Nanobody design against the pilus assembly protein PilP from Rhodobacterales

Target sequence: MTVESEPMTDETNPEVAATEAGKADLGETLLLGLIDAPDGPRAMLRFTDGDIETVAPGTYTREGEVVAIDETQVVIARGDGALVLKMPTG

Starting nanobody, numbered sequentially like the target: EVQLVESGGGLVQAGGSLGLSCSASGLSLSYEAVGWYRQAPGKQREFVARILSNDSTNYADTVKGRFTISRDNAKNTVYLQMNSLKPEDTAVYYCSSVTRSGNLYWGQGTLVTVSS

Backbone model:
């Protein structure tokens, strides 16, 4: 049972249905969806441990502070850099 | 061309107050996240405060309750009011913006010196 030490990059779409149950390490945080709510934009993120969280501008996450959500992307500030998350290419 | 220009730095005694301003050209601060960072001699640059377009604010633990970030959209300017200053607050303070497109801009910095 000791063999699966090196998963592939998960930018590839075909294995979504094969996502392991529970707290698998998924390699990177993904933007799952963008929501245009009445009181402002929201985004659904899936973190590397598989947790899913709906966030708004101002939300702190383990990736940093969400500073913007628009129709195509989420921008997160971390230290003196930025992380831009976009919907996965299909 | 985007420019961020800080002003208001200077020398102040411990316990005193100082207000910083960050004015922008080429960028509308009403639509962008704007923040303040500082760098003391020999240390890494650290986050101080940020204000978002929805007026949500966040502060470093070391400044909470003493510093207040605010924005005047008509003047395209962000402010940092610093109260109860300590010698540990001595640093060059930088205005920075993380834009909705993921671009990162920095000002040239303004020096704040807090003497005992």
């Amino acid at each position: 049972m000791t063999v699966e030490s090196e998963p592939m990059t998960d930018e590839t779409n075909p294995e979504v249905a094969a996502t392991e149950a529970g707290k698998a390490d998924l390699g990177e945080t993904l933007l799952l969806g963008l929501i245009d709510a009445p009181d402002g934009p929201r985004a659904m993120l899936r973190f590397t441990d598989g947790d899913i969280e709906t966030v708004a501008p101002g939300t702190y996450t383990r990736e940093g502070e969400v500073v913007a959500i628009d129709e195509t992307q989420v921008v997160i500030a971390r230290g003196d850099g930025a992380l831009v998350l976009k919907m996965p290419t299909g | 061309e985007v420019q961020l220009v800080e002003s208001g730095g200077g020398l102040v005694q411990a316990g005193g107050s100082l207000g910083l301003s960050c004015s922008a050209s080429g960028l509308s601060l009403s639509y962008e996240a704007v923040g303040w960072y500082r760098q003391a001699p020999g240390k890494q640059r650290e986050f101080v405060a940020r204000i978002l377009s929805n007026d949500s604010t966040n502060y470093a633990d070391t400044v909470k309750g003493r510093f207040t970030i605010s924005r005047d959209n008509a003047k395209n300017t962000v402010y940092l009011q610093m109260n109860s200053l300590k010698p540990e607050d001595t640093a060059v303070y930088y205005c920075s913006s993380v834009t909705r497109s993921g671009n990162l801009y920095w000002g040239q910095g303004t020096l704040v010196t807090v003497s005992s």

All structures and outcomes here come from computational prediction, and real binding may differ.

The first variant is R50->M in CDR2, where the arginine forms a salt bridge with target E65. The modelled interface deteriorates sharply, and the nanobody can no longer be placed reliably. Methionine is long but uncharged, so losing the charge pair is a likely cause.

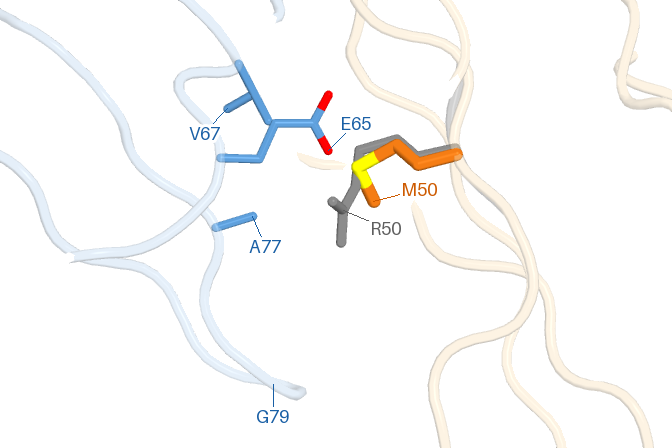
R50->M overlaid on the earlier pose near target E65, V67, A77 and G79, with the old side chain gray, the new one orange and target residues blue. These views use one predicted model apiece and draw its polar contacts as dashes; a bond that most other predictions lack is treated as absent in the text.

Next, E32->N changes a CDR1 residue with no persistent target contact, and L104->V shortens a CDR3 residue resting on target G81. The pair is predicted to be strongly beneficial and becomes the incumbent. N32 makes no lasting contact either, V104 still meets G81, and framework R45 gains a salt bridge to target D80. A shorter side chain may let the nanobody settle against this loop, or removing an acid may suit the acidic target, but neither mutation is tested alone.

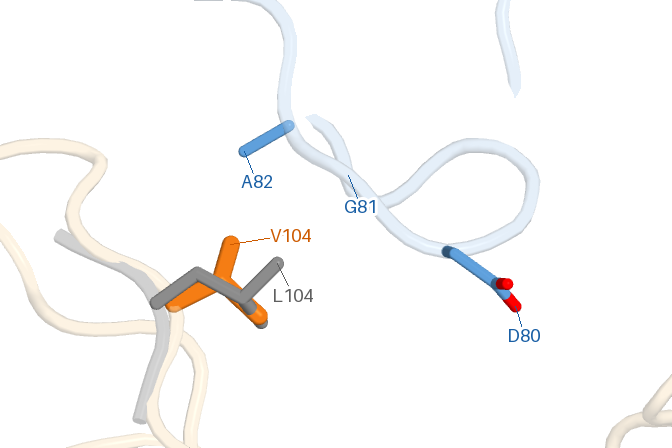
L104->V beside target D80, G81 and A82.

On this background, N54->Q in CDR2 and T99->L in CDR3 alter residues that only graze target P57 and V75, respectively. The modelled interface deteriorates greatly. Both contacts stay marginal, while framework Y37 loses its hydrogen bond to the backbone of target G79. The larger side chains may shift the pose without adding useful packing.

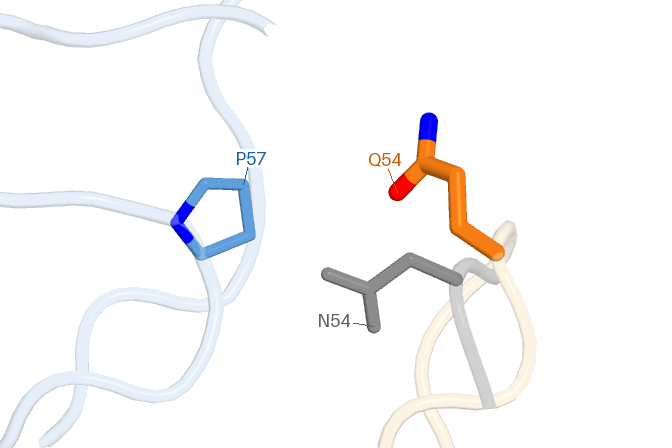
N54->Q beside target P57.

R100->I replaces a CDR3 arginine that lies against target A68 and hydrogen-bonds through its backbone to target Q73. The mutation is predicted to be deleterious. Isoleucine keeps both interactions and also touches target D70, so lost contacts are not the explanation. A positive charge may suit the neighborhood of that aspartate better than a hydrocarbon, although no salt bridge is seen.

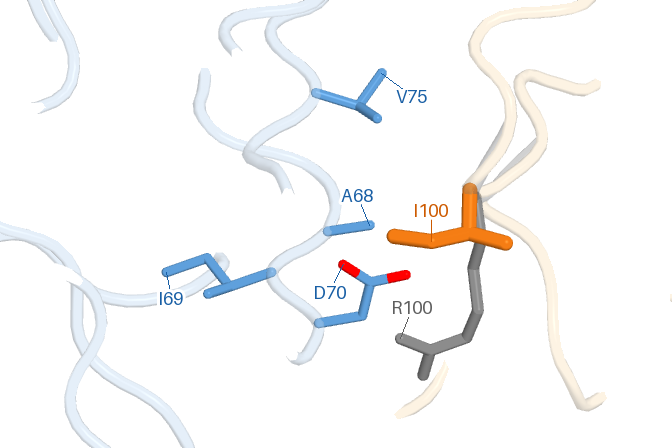
R100->I near target A68, I69, D70 and V75.

Another variant combines R100->L with Y31->S, at a CDR1 position that has no regular contact with PilP. Again the modelled interface deteriorates. L100 retains the backbone bond to target Q73 but leaves A68, and S31 stays unengaged. This fits a preference for arginine at 100, though the serine may contribute.

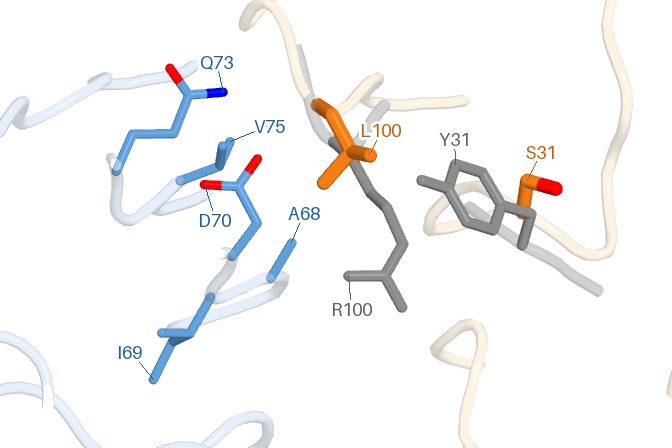
R100->L and Y31->S, with target A68, I69, D70, Q73 and V75.

S101->A removes a CDR3 hydroxyl that brushes target Q73 and V84. It is predicted to be neutral, and the incumbent keeps serine. Alanine makes the same faint contacts, suggesting that the hydroxyl contributes little.

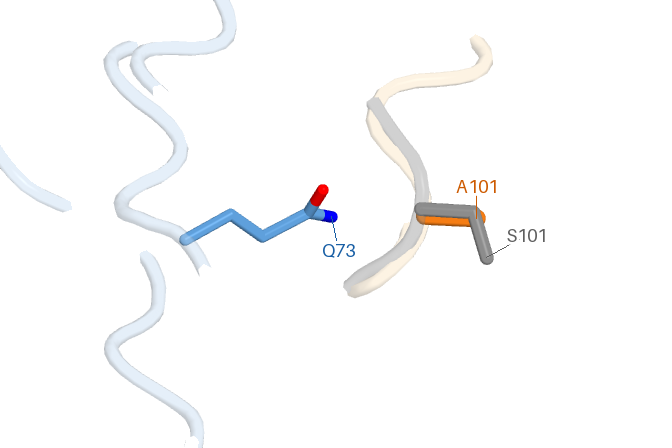
S101->A beside target Q73.

In the incumbent, V98 of CDR3 rests against target V67. V98->W is predicted to be severely deleterious, leaving no dependable binding mode. The indole is probably too bulky to fit against these target strands.

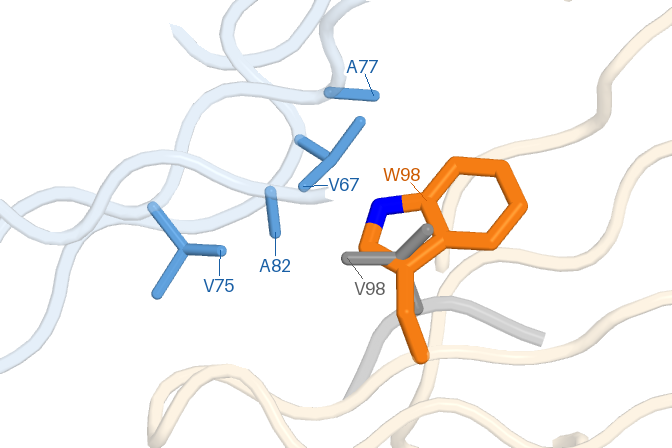
V98->W overlaid on the earlier pose near target V67, V75, A77 and A82.

R50->H and N58->R change CDR2 together. R50 pairs with target E65 and touches V67, while N58 lies against target Y60 and E65 and hydrogen-bonds to E65 and the G58 backbone. The modelled interface deteriorates drastically, and the placement becomes uncertain. Histidine is shorter and mostly uncharged, and an arginine at 58 apparently cannot compensate. It may itself disrupt the hydrogen bonding there.

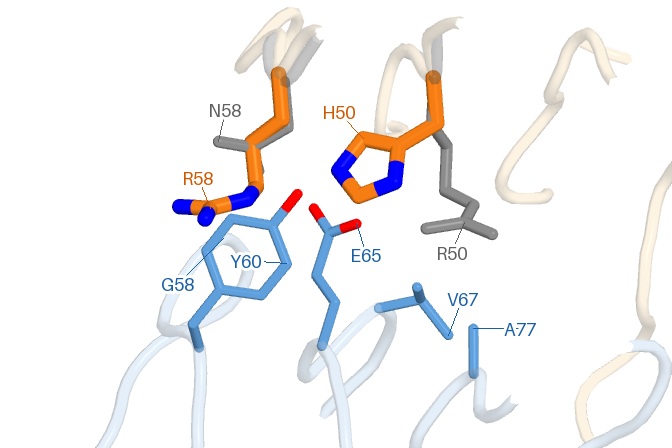
N58->R and R50->H overlaid on the earlier pose near target G58, Y60, E65, V67 and A77.

Also in CDR2, L52->Y replaces a leucine that contacts target P57 and V67, and S56->L a serine that skims target P57 and G58. Together they are predicted to be highly deleterious. Y52 leaves P57, lies against target G58, E65 and V67, and hydrogen-bonds to E65, while L56 only grazes P57. Meanwhile, binder N58 loses its packing against E65, and Y37 its bond to target G79. The tyrosine may be crowding out an established partner of E65, so a new hydrogen bond need not be a net gain.

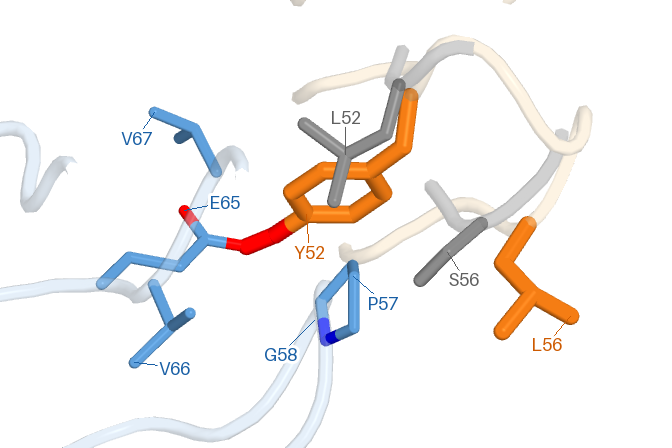
L52->Y and S56->L near target P57, G58, E65, V66 and V67.

N58->L removes the amide from the residue bonded to target G58 and E65, and comes with T99->I, at the glancing contact with target V75. The modelled interface deteriorates so much that no trustworthy pose remains. Leucine resembles asparagine in size but cannot form side-chain hydrogen bonds, a plausible cause. However, the earlier variant with a larger hydrophobe at 99 also fared badly.

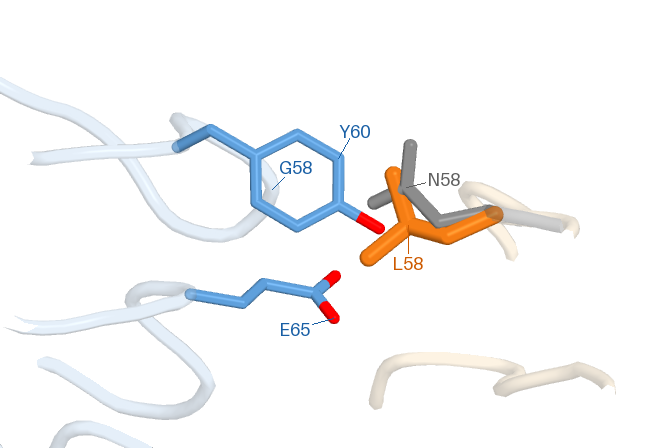
N58->L overlaid on the earlier pose near target G58, Y60 and E65.

A33->L enlarges a CDR1 residue that sits on target V67, and N54->L changes the light contact with target P57. This variant is predicted to be very deleterious, with no well-defined docking. The space against V67 may admit little more than a methyl group, though position 54 could share responsibility.

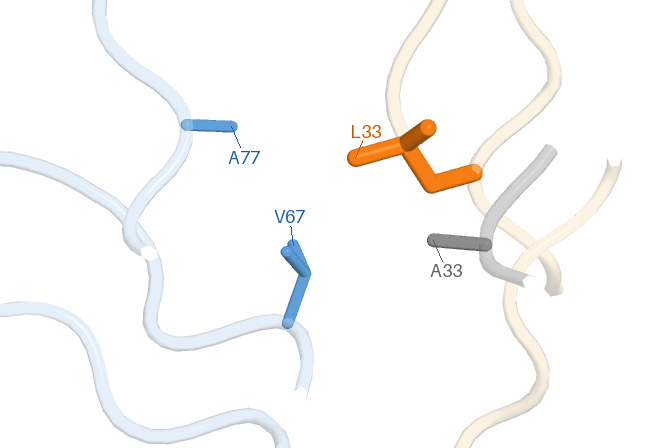
A33->L near target V67 and A77.

In CDR3, G102->R adds a side chain where glycine lightly meets target V75, A82 and V84, and V104->P replaces the valine on target G81. The modelled interface deteriorates badly, and the pose is unresolved. Arginine may lack room, and proline may distort the loop by restricting its backbone.

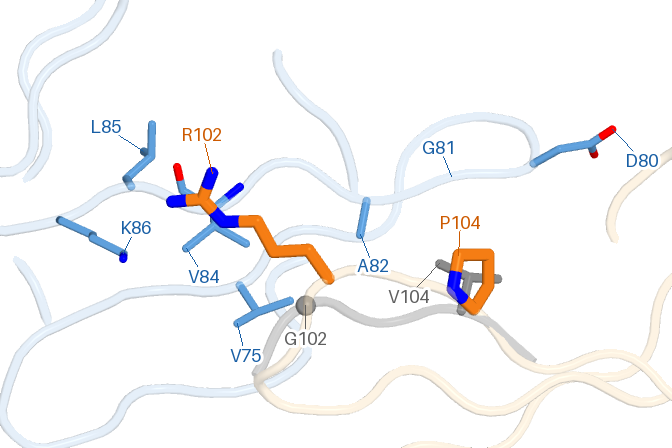
V104->P and G102->R overlaid on the earlier pose near target V75, D80, G81, A82, V84, L85 and K86.

G102->L, made alone, puts a hydrophobe next to the same nonpolar target residues. The predicted effect is strongly deleterious, again without a reliable placement. Since the chemistry matches, the likelier problem is space or a backbone shape that needs glycine.

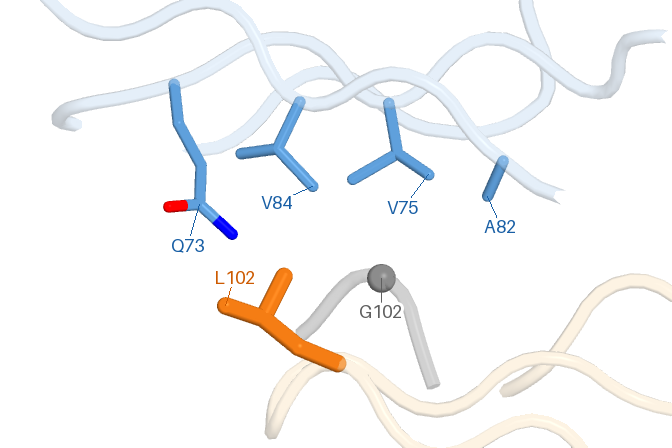
G102->L overlaid on the earlier pose near target Q73, V75, A82 and V84.

R100->N puts a short polar residue at the contact with target A68 and Q73. The modelled interface deteriorates far more than with isoleucine, and no convincing pose emerges. Asparagine has neither the charge nor the long nonpolar stem of arginine, whereas isoleucine and leucine may partly stand in for the stem.

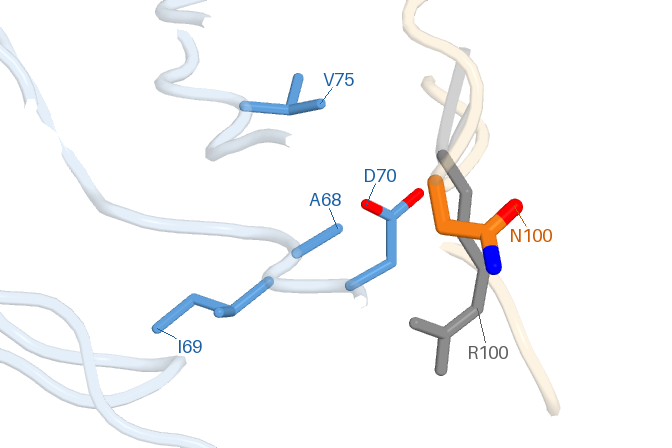
R100->N near target A68, I69, D70 and V75.

V98->I adds a carbon to the side chain lying on target V67. It is predicted to be beneficial, and this variant becomes the incumbent. I98 keeps V67 and reaches target A77, a contact that valine made in the starting design but not in the previous incumbent. Isoleucine probably fills a small gap that tryptophan overfills. Binder Y37 loses its bond to target G79 here too, so that loss alone is unlikely to explain the earlier setbacks.

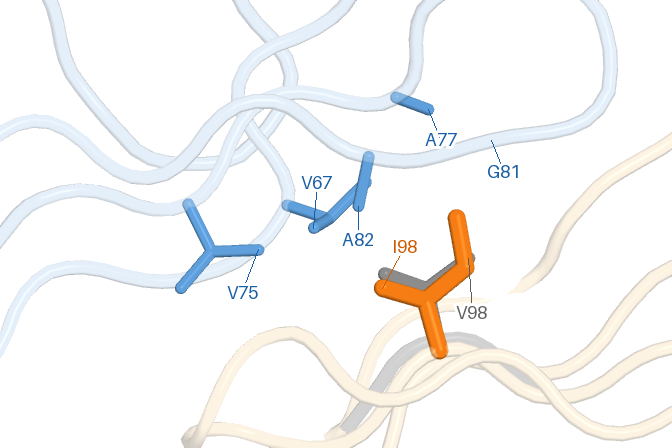
V98->I near target V67, V75, A77, G81 and A82.

From the new incumbent, R50->K preserves the positive charge at the salt bridge with target E65. The modelled interface deteriorates steeply, with the nanobody's position left in doubt. Charge alone seems insufficient, and the site probably needs the reach and flat, hydrogen-bonding guanidinium group of arginine.

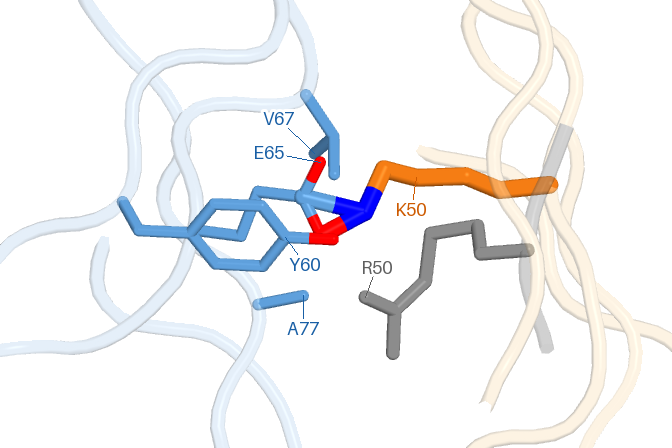
R50->K overlaid on the earlier pose near target Y60, E65, V67 and A77.

G102->K places a flexible, charged chain at the slight contact with target V75, A82 and V84. It is predicted to be highly deleterious and yields no credible pose. Charged and nonpolar replacements fare alike, which supports a need for glycine's size or backbone freedom, although small side chains are untested.

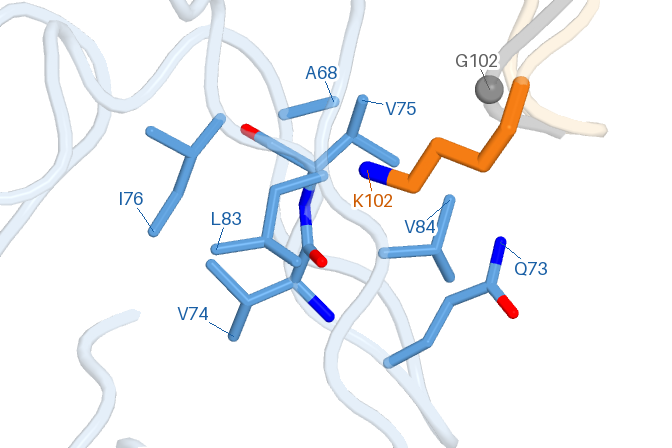
G102->K overlaid on the earlier pose near target A68, Q73, V74, V75, I76, L83 and V84.

The best design carries E32->N, L104->V and V98->I. Its modelled interface is greatly improved over the start, though predicted with only moderate confidence.

Final sequence: EVQLVESGGGLVQAGGSLGLSCSASGLSLSYNAVGWYRQAPGKQREFVARILSNDSTNYADTVKGRFTISRDNAKNTVYLQMNSLKPEDTAVYYCSSITRSGNVYWGQGTLVTVSS

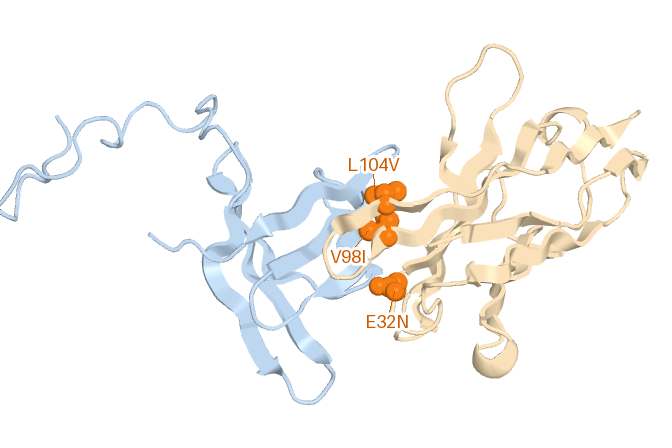
The final complex, with the target pale blue, the nanobody pale orange and side chains that differ from the start as orange spheres.

The predictions favor a compact hydrophobic contact around target V67, made by binder A33, L52 and I98, with the isoleucine extending to A77. Beside it, target E65 is best served by arginine at 50 and asparagine at 58, which also meets target Y60 and the G58 backbone. At the target's D80 loop, the favored design has a salt bridge from R45, packing from W106, and V104 against neighboring G81. Arginine is preferred at 100, even though only its backbone bond to target Q73 remains in the final model, and position 101 accepts serine or alanine.

The predictions argue against replacing R50, even with lysine, putting a long side chain at 102, or placing tryptophan at 98. Larger residues at 33, 52, 54, 56 and 99, replacements of N58 and proline at 104 are also disfavored, with less certainty because each is tested only alongside another mutation.